The target is UPF0305 protein Mpal_0722, from Methanomicrobiales, or possibly one domain of it.

Target sequence: MNGSDLLLRIQSDLEEISGYTSRIAVEIPLRSEEPSTIISRLAVYNYQTYLEIRSLSGIAPDFEIDEKRLGQMYSVLAHYLDRYAPGNEDLHCYVTAISIYLTFIAHKPLHPPGSFSEEIQIVRRGSLYYCSGRRKFIRDNPSLCRFCVCQPA

Starting minibinder sequence: GPITPEEEREIERLARRMARVIRRLRANGGAPAPPDDPDDPFAGDGQYDAYFFLQLRAASLPPAQLRRFLRRLEELLQ

The predicted pose of the binder on its target:
Amino acid sequence: MNGSDLLLRIQSDLEEISGYTSRIAVEIPLRSEEPSTIISRLAVYNYQTYLEIRSLSGIAPDFEIDEKRLGQMYSVLAHYLDRYAPGNEDLHCYVTAISIYLTFIAHKPLHPPGSFSEEIQIVRRGSLYYCSGRRKFIRDNPSLCRFCVCQPA
Amino acid sequence: GPITPEEEREIERLARRMARVIRRLRANGGAPAPPDDPDDPFAGDGQYDAYFFLQLRAASLPPAQLRRFLRRLEELLQ
């Protein structure tokens, strides 16, 4: 499939959880006034990404998606979401759609850039992103770092 | 308040899981996990995946629950 086909699938999936995303929309302004934590910033980053996905006309750069790599990322997401958020189908859909978009369409990191925890720091330099945790965490099995666009820092 | 006893227990469980992962990450700079602890339901998980997905789970909490979680996490990491 190409990027536009994947984008339309992501947009369709997110439309199925509009009740869930409407609740998030009400909650996000409250998080913007919270202390800057990785968790609060991740919530805001994911919602901003959701709004970006909604704003697109269904047209993405016409490039081929590596379907084997896409399927592998879906499998890792499902495995860990089933473990850490069992039974929360709306969260599964939301996180999966955003993560796939960030990786295969937007080419942006799974964490927001910035200095937000001692364990993971992401610096943007030009068009590239550098993550301080990548060298160590890519060895997890399975690992989402294998799909994240960040370079080792 | 609006947080039920069941929600309080889940917030506590989540905060303890997050604190354990953070301590492991700080202790050895992301070295392989220590030997399995049969009382740890996340024994054997990769450190990054545990950290990232726990962040995603915490990020999904309603604001009042998230504030309670963050306060508890801070207490556990002192």

Every structure and outcome here is a computer prediction, not a laboratory measurement.

## Design 1: position 58

The change p.Ala58Arg replaces a small residue in the binder's second helix that rests against target Ile39. It leaves a much weaker predicted binder than the starting design, with no reliable bound arrangement. A long, charged side chain probably fits poorly where a methyl group meets a hydrophobic surface. Ala58 stays.

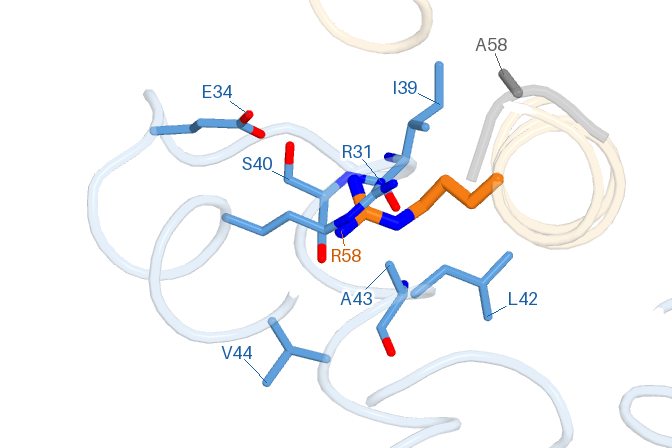
The p.Ala58Arg variant is overlaid on the earlier pose near target Ile39 and Ala43, with the old side chain gray, the new one orange and target residues blue. These views use one predicted model apiece and draw its polar contacts as dashes; the discussion ignores those that don't recur across predictions.

## Design 2: position 53

Here p.Phe53Tyr adds a hydroxyl to a ring that sits among target Leu77, Tyr80, Leu81, Tyr84 and Leu144. The predicted effect on binding is strongly unfavorable, and the binder's placement becomes uncertain. This hydrophobic pocket may lack either room or a hydrogen-bond partner for the hydroxyl. Phe53 is kept.

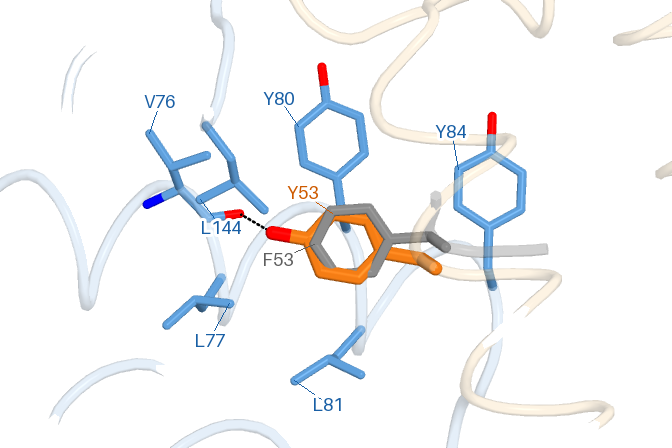
The p.Phe53Tyr change is shown among target Leu77, Tyr80, Leu81, Tyr84 and Leu144.

## Design 3: positions 29, 56, 57 and 63

This design combines p.Gly29Val, p.Leu56Gly, p.Arg57Asn and p.Pro63His. On the target, the glycine grazes Lys136, the leucine contacts Leu42 and Val95, the arginine lies against Ala85, and the proline meets Glu27 and Leu30.

The variant is predicted to bind far less strongly than the best design so far, and no dependable complex emerges. Glycine at 56 could both remove hydrophobic contact and loosen the helix, although no change is tested alone. All are discarded.

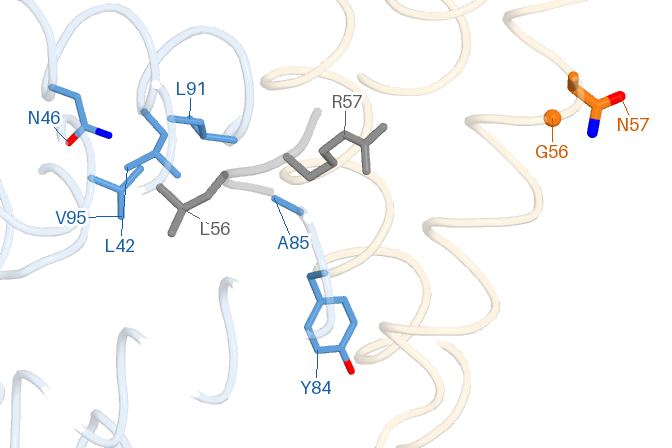
The p.Leu56Gly and p.Arg57Asn changes are overlaid on the earlier pose near target Leu42, Ala85 and Val95.

## Design 4: positions 33, 46, 55 and 63

The changes are p.Ala33Pro, p.Gly46Pro, p.Gln55Met and p.Pro63Asn. Binder Ala33 has no lasting contact, and Gly46 brushes target Tyr80 and Asp140. Gln55 contacts target Ile38 and Ile39 and hydrogen-bonds to His111, while Pro63 meets target Glu27 and Leu30.

In silico, this looks like a major downgrade, with the binding mode unresolved. New prolines may distort the loop, and methionine cannot reproduce the glutamine's hydrogen bond. None is retained.

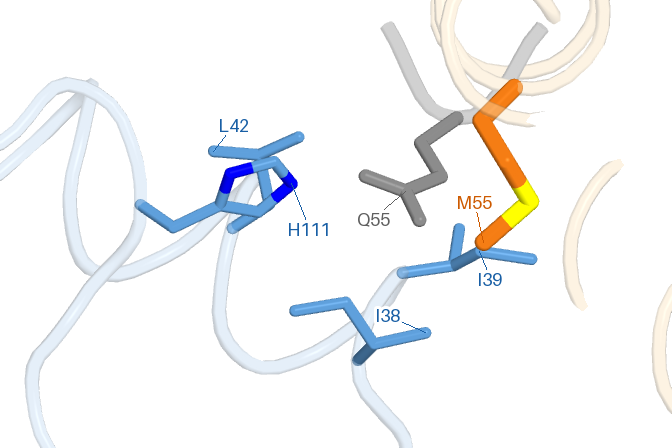
The p.Gln55Met change is overlaid on the earlier pose near target Ile38, Ile39 and His111.

## Design 5: position 25

In the binder's first helix, p.Leu25Ile alters a residue lying against target Glu119 and Phe137. It leaves a binder predicted to be about equally good. Isoleucine reaches the same partners, suggesting that either branching pattern serves here. Leu25 remains.

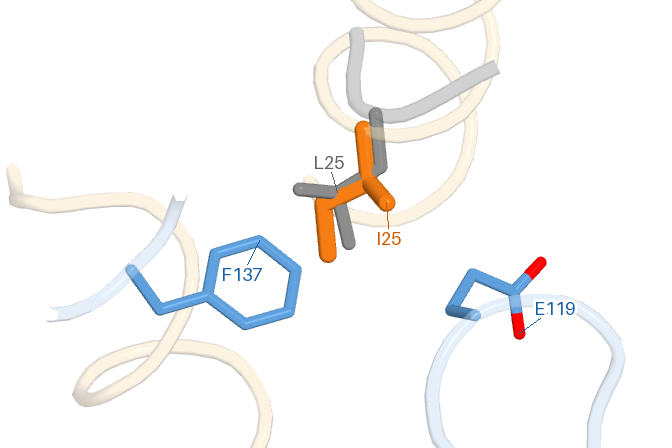
The p.Leu25Ile change is shown beside target Glu119 and Phe137.

## Design 6: position 52

The change p.Phe52Tyr adds a hydroxyl to a second-helix ring that contacts target Leu42, Leu110, His111 and Leu144. Its computed effect on binding is strongly favorable, making this the best design so far.

Tyr52 keeps the contacts with target Leu42, His111 and Leu144 and hydrogen-bonds to the backbone of Leu110. Elsewhere, binder Leu25 loses its contacts and Arg26 loses its salt bridge to target Glu119. The hydroxyl probably helps because it finds a polar partner, which the same addition at neighboring position 53 may lack.

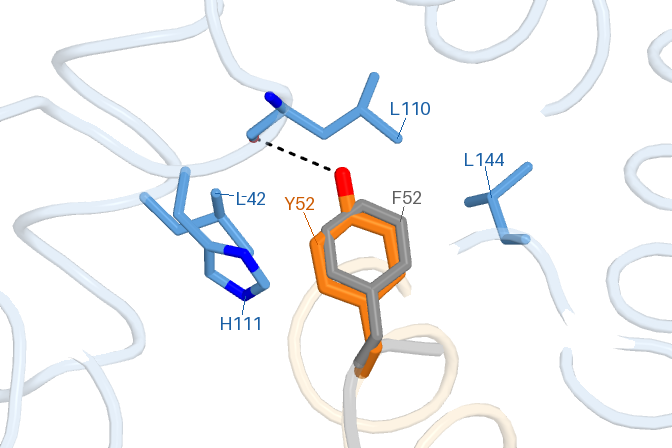
The p.Phe52Tyr change is shown with target Leu42, Leu110, His111 and Leu144.

## Design 7: positions 17, 45, 49 and 62

The Tyr52 design now receives p.Arg17Gln, p.Asp45Trp, p.Asp49Val and p.Pro62Asn. Binder Arg17 and Asp45 both engage target Arg83 and Tyr84, the aspartate through a salt bridge and a hydrogen bond. Asp49 contacts target Tyr80, Asp140 and Ser143, with hydrogen bonds involving backbone atoms to Asp140 and Leu144. Pro62 skims target Arg23 and Glu27.

Predicted binding is much weaker than for the best design so far, with no trustworthy placement. Losing the salt bridge is one plausible cause. The set is dropped.

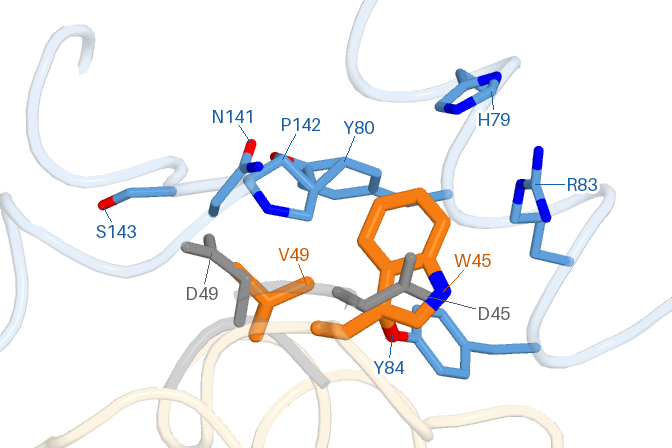
The p.Asp49Val and p.Asp45Trp changes are shown near target Tyr80, Arg83 and Tyr84.

## Design 8: positions 47, 53, 59 and 60

This variant carries p.Gln47Arg, p.Phe53Tyr, p.Ala59Ser and p.Ser60Ala. Binder Gln47 grazes target Asp140, and Phe53 fills its pocket. The backbones of Ala59 and Ser60 hydrogen-bond to target Arg31 and Arg23 respectively, and Ser60 also touches target Leu91.

The calculation points to a large downgrade and yields no clear complex. Tyr53 alone had that effect in design 2, so little can be inferred about its companions. All are set aside.

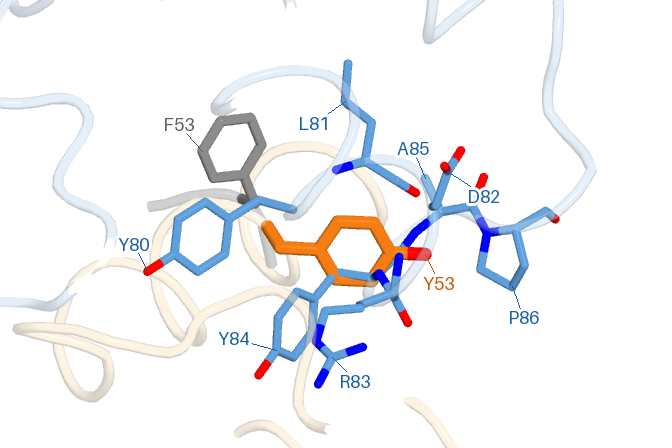
The p.Phe53Tyr change is overlaid on the earlier pose near target Tyr80, Leu81 and Tyr84.

## Design 9: position 32

The change p.Pro32Ala replaces a loop residue that only just reaches target Asp140. It leaves predicted binding essentially unchanged. Alanine makes no persistent contact, so the proline's light touch apparently contributes little. Pro32 stays.

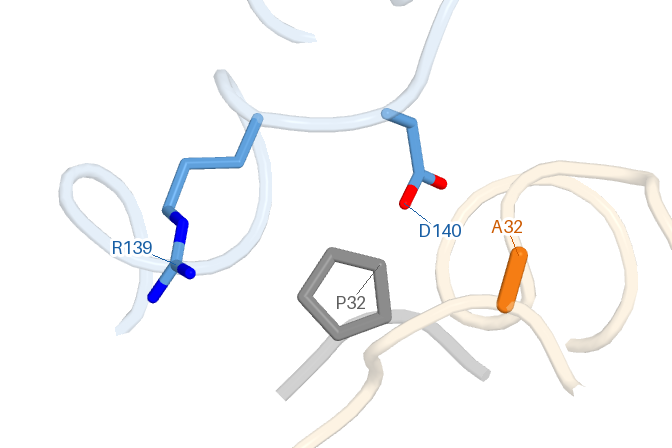
The p.Pro32Ala change is shown near target Arg139 and Asp140.

## Design 10: positions 52, 57, 59 and 63

Here p.Tyr52Phe accompanies p.Arg57Lys, p.Ala59Ser and p.Pro63Ala. The original residues respectively bond to the target's Leu110 backbone, contact its Ala85, bond to its Arg31, and meet its Glu27 and Leu30. The modelled effect on binding is very unfavorable.

Phe52 keeps its packing but loses the hydrogen bond, and Lys57 only skims the target. Ser59 still bonds to target Arg31, while Ala63 touches target Leu30 and gains a backbone bond to Glu27. Reversing design 6 probably accounts for some of the loss, though the others may contribute. None is adopted.

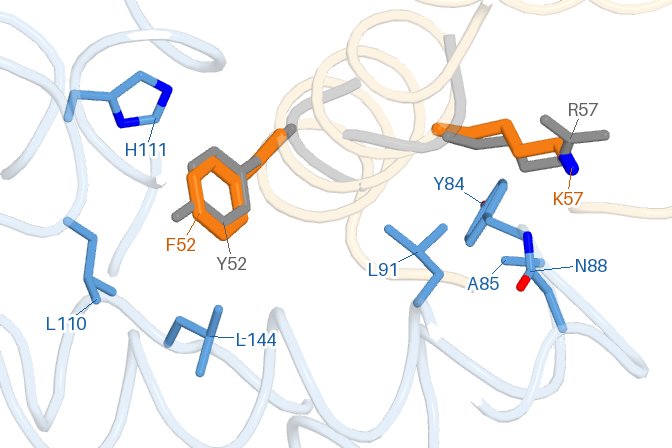
The p.Tyr52Phe and p.Arg57Lys changes are shown with target Ala85, Leu110 and His111.

## Design 11: positions 53, 55, 56 and 61

The changes are p.Phe53Leu, p.Gln55Ser, p.Leu56Phe and p.Leu61Gln. Besides Phe53 in its pocket, they replace residues contacting target Ile38 and Ile39 (position 55), Leu42 and Val95 (56), and Arg31 (61, through the backbone).

This variant is expected to bind far less strongly than the best design so far, and its position is uncertain. Shrinking two side chains while enlarging a third may spoil the helix's fit. The set is rejected.

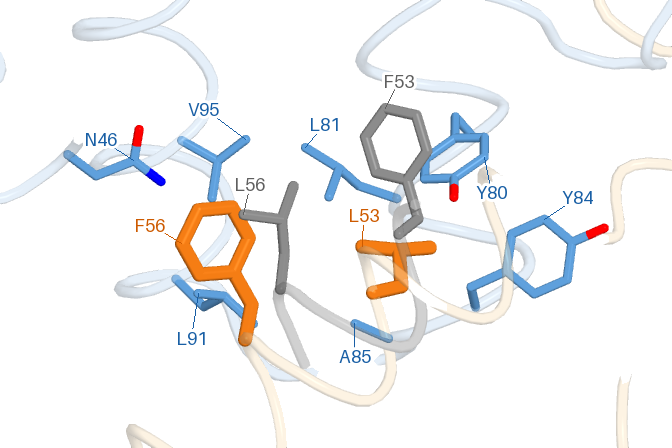
The p.Phe53Leu and p.Leu56Phe changes are shown near target Tyr80, Leu81, Tyr84 and Val95.

## Design 12: position 60

At the end of the second helix, p.Ser60Phe replaces a residue that touches target Leu91 and bonds through its backbone to target Arg23. In silico, it is a steep downgrade, without a credible bound structure. The site probably has too little space for a ring. Ser60 remains.

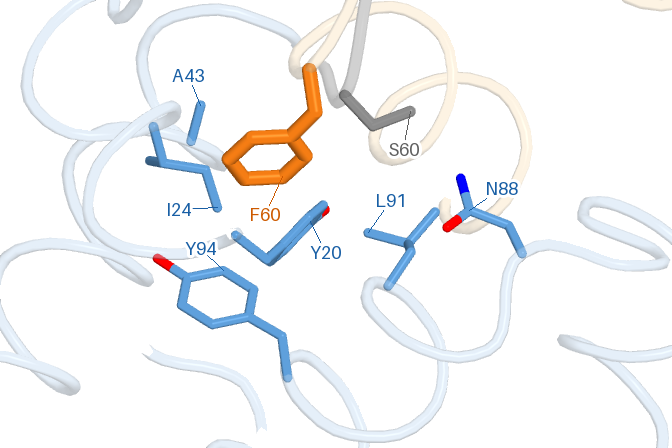
The p.Ser60Phe change is shown near target Tyr20, Leu91 and Tyr94.

## Design 13: position 48

The change p.Tyr48His alters a ring lying against target Lys136, Phe137 and Asp140, at a position whose backbone also bonds to Asp140. It leaves a binder of about the same predicted strength.

His48 retains only the Phe137 contact. Binder Asp49 gains packing with target Leu144, while Phe53 loses it with target Tyr84. A smaller ring seems sufficient, but Tyr48 stays in the best design so far.

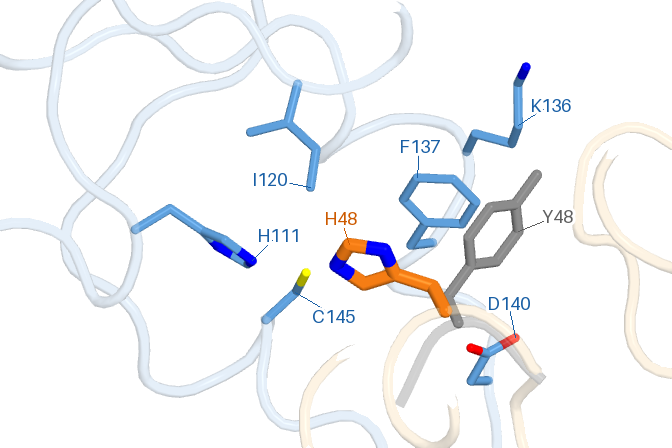
The p.Tyr48His change is shown with target Lys136, Phe137 and Asp140.

## Design 14: positions 18, 49, 57 and 66

This design combines p.Met18Phe, p.Asp49Arg, p.Arg57Lys and p.Leu66Tyr. Binder Met18, Arg57 and Leu66 contact target Ile39, Ala85 and Arg31 respectively, while Asp49 sits near the like charge of target Asp140.

The predicted effect is strongly unfavorable, and no reliable complex forms. Arginine at 49 might seem to complement the target's charge, but any benefit could be masked by its bulk or by the other changes. All are discarded.

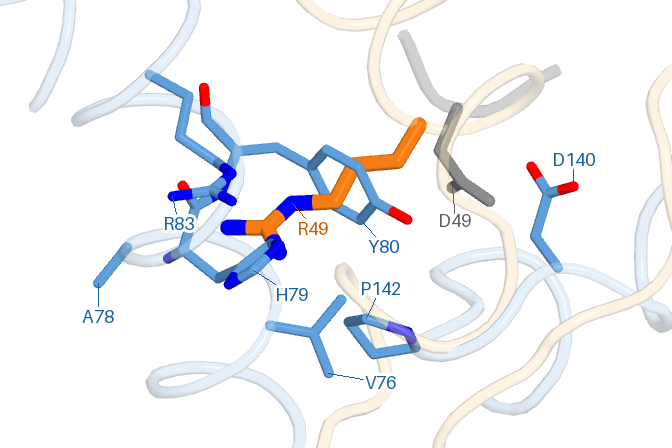
The p.Asp49Arg change is overlaid on the earlier pose near target Tyr80, Arg83 and Asp140.

## Design 15: positions 32, 53, 56 and 59

The changes are p.Pro32Asn, p.Phe53Ala, p.Leu56Val and p.Ala59Gln. Binder Pro32 brushes target Asp140, Phe53 and Leu56 occupy their hydrophobic sites, and Ala59 bonds through its backbone to target Arg31.

Computed binding falls far below that of the best design so far, with no settled arrangement. Truncating both hydrophobic residues probably leaves gaps, though the effects cannot be separated. None carries forward.

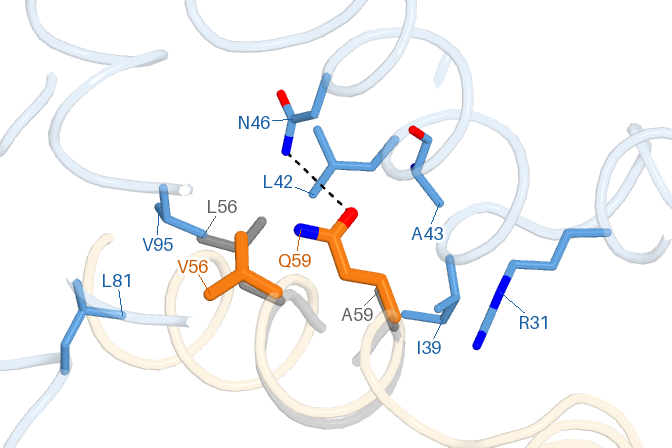
The p.Ala59Gln and p.Leu56Val changes are shown near target Arg31, Leu42, Ala43 and Val95.

## Design 16: position 30

The change p.Gly30Glu replaces a loop glycine that lightly touches target Lys136. In silico, it looks like a large downgrade.

Glu30 finds no steady partner. Binder Asn28 gains a hydrogen bond to target Lys136, and Arg17 loses contact with target Tyr84. These small shifts do not explain the result, though the loop may need glycine's flexibility. Gly30 is kept.

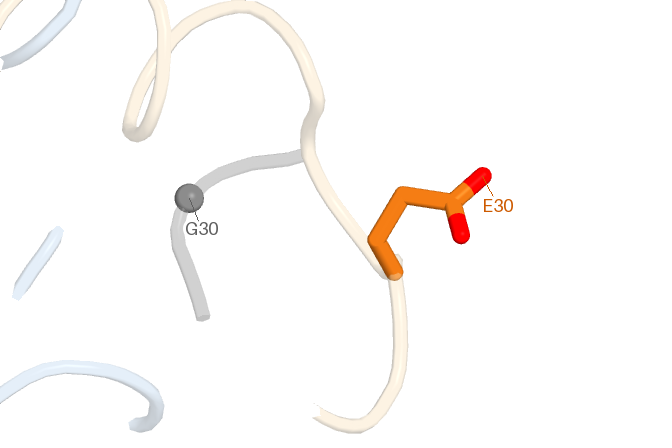
The p.Gly30Glu change is shown with the old binder overlaid on the new pose and no target residue close enough to draw.

## Design 17: positions 33, 48, 49 and 60

This variant carries p.Ala33Val, p.Tyr48His, p.Asp49Met and p.Ser60Ala. Binder Ala33 has no regular partner, Tyr48 and Asp49 both adjoin target Asp140, and Ser60 meets target Arg23 and Leu91. Together the changes leave a stronger predicted binder, and all are carried forward.

Val33 remains free of steady contact, while His48 and Ala60 preserve their predecessors' interactions. Met49 keeps its contacts with target Tyr80, Asp140 and Ser143, and packs against Leu144 instead of bonding to its backbone. Binder Tyr52 loses its hydrogen bond, so that bond may not fully explain design 6.

Removing the repulsion with target Asp140 while adding hydrophobic contact is a plausible reason for the gain. However, Met49 is never tested alone, and valine and arginine there belonged to much poorer combinations.

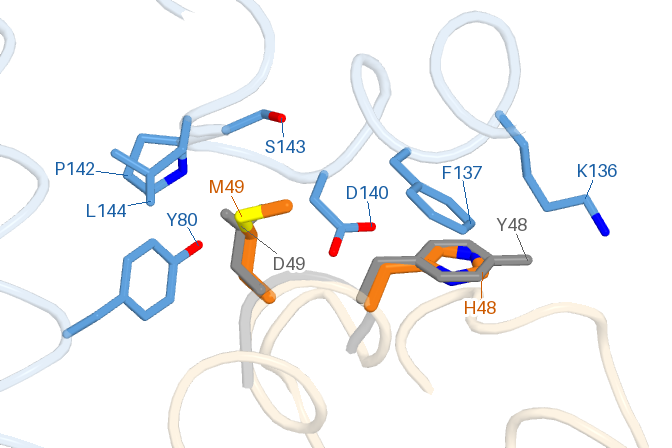
The p.Asp49Met and p.Tyr48His changes are shown with target Tyr80, Phe137, Asp140 and Leu144.

## Design 18: positions 46, 52, 53 and 69

The changes are p.Gly46Arg, p.Tyr52Phe, p.Phe53Trp and p.Phe69Ile. Binder Gly46 and Phe69 graze target Asp140 and Ile39 respectively. Tyr52 contacts target Leu42, His111 and Leu144, and Phe53 fills its pocket.

The predicted effect on binding is severely unfavorable, with no dependable placement. Tryptophan may overfill the pocket, and undoing Tyr52 may add to the cost. The set is dropped.

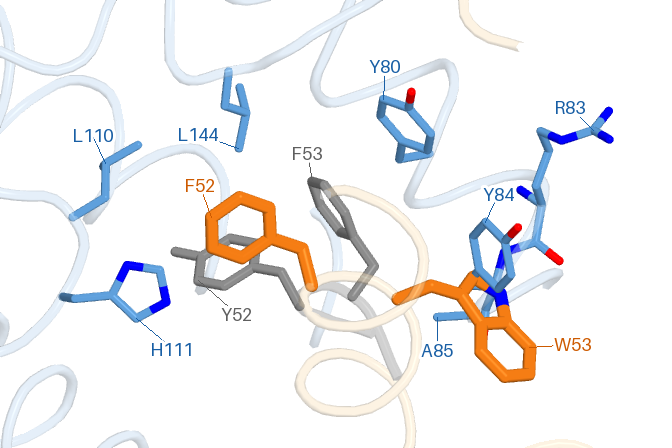
The p.Tyr52Phe and p.Phe53Trp changes are overlaid on the earlier pose near target Tyr80, Tyr84, His111 and Leu144.

## What the predictions favor

The best design overall is design 17, which carries p.Ala33Val, p.Tyr48His, p.Asp49Met, p.Phe52Tyr and p.Ser60Ala. Its interface is modelled with confidence, and its predicted binding far exceeds that of the start.

Final sequence: GPITPEEEREIERLARRMARVIRRLRANGGAPVPPDDPDDPFAGDGQHMAYYFLQLRAAALPPAQLRRFLRRLEELLQ

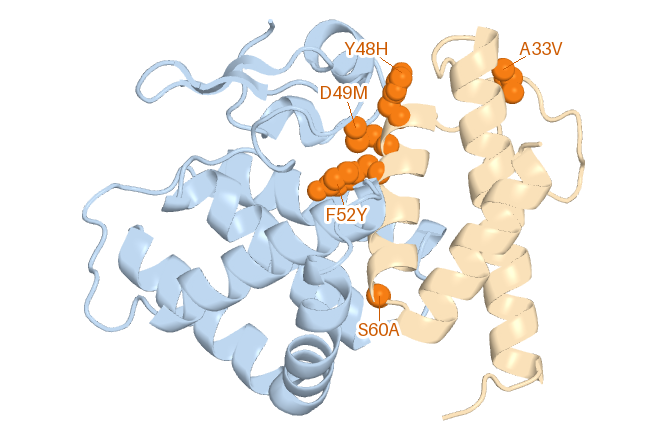
The final complex shows the target in pale blue, the binder in pale orange and the changed side chains as orange spheres.

The binder's second helix carries most of the interface. The predictions favor tyrosine at 52, beside target Leu110 and His111, and phenylalanine at 53, among the target's leucines and tyrosines. Leu56 supplies hydrophobic contact with target Leu42 and Val95, and the loop's Asp45 pairs with target Arg83, although neither is tested alone. Position 48 accepts tyrosine or histidine, and uncharged methionine appears to suit position 49 beside target Asp140.

Positions 58 and 60 seem to need small side chains. The predictions argue against bulk there, against replacing Phe53, even with tyrosine, and against glutamate in place of Gly30.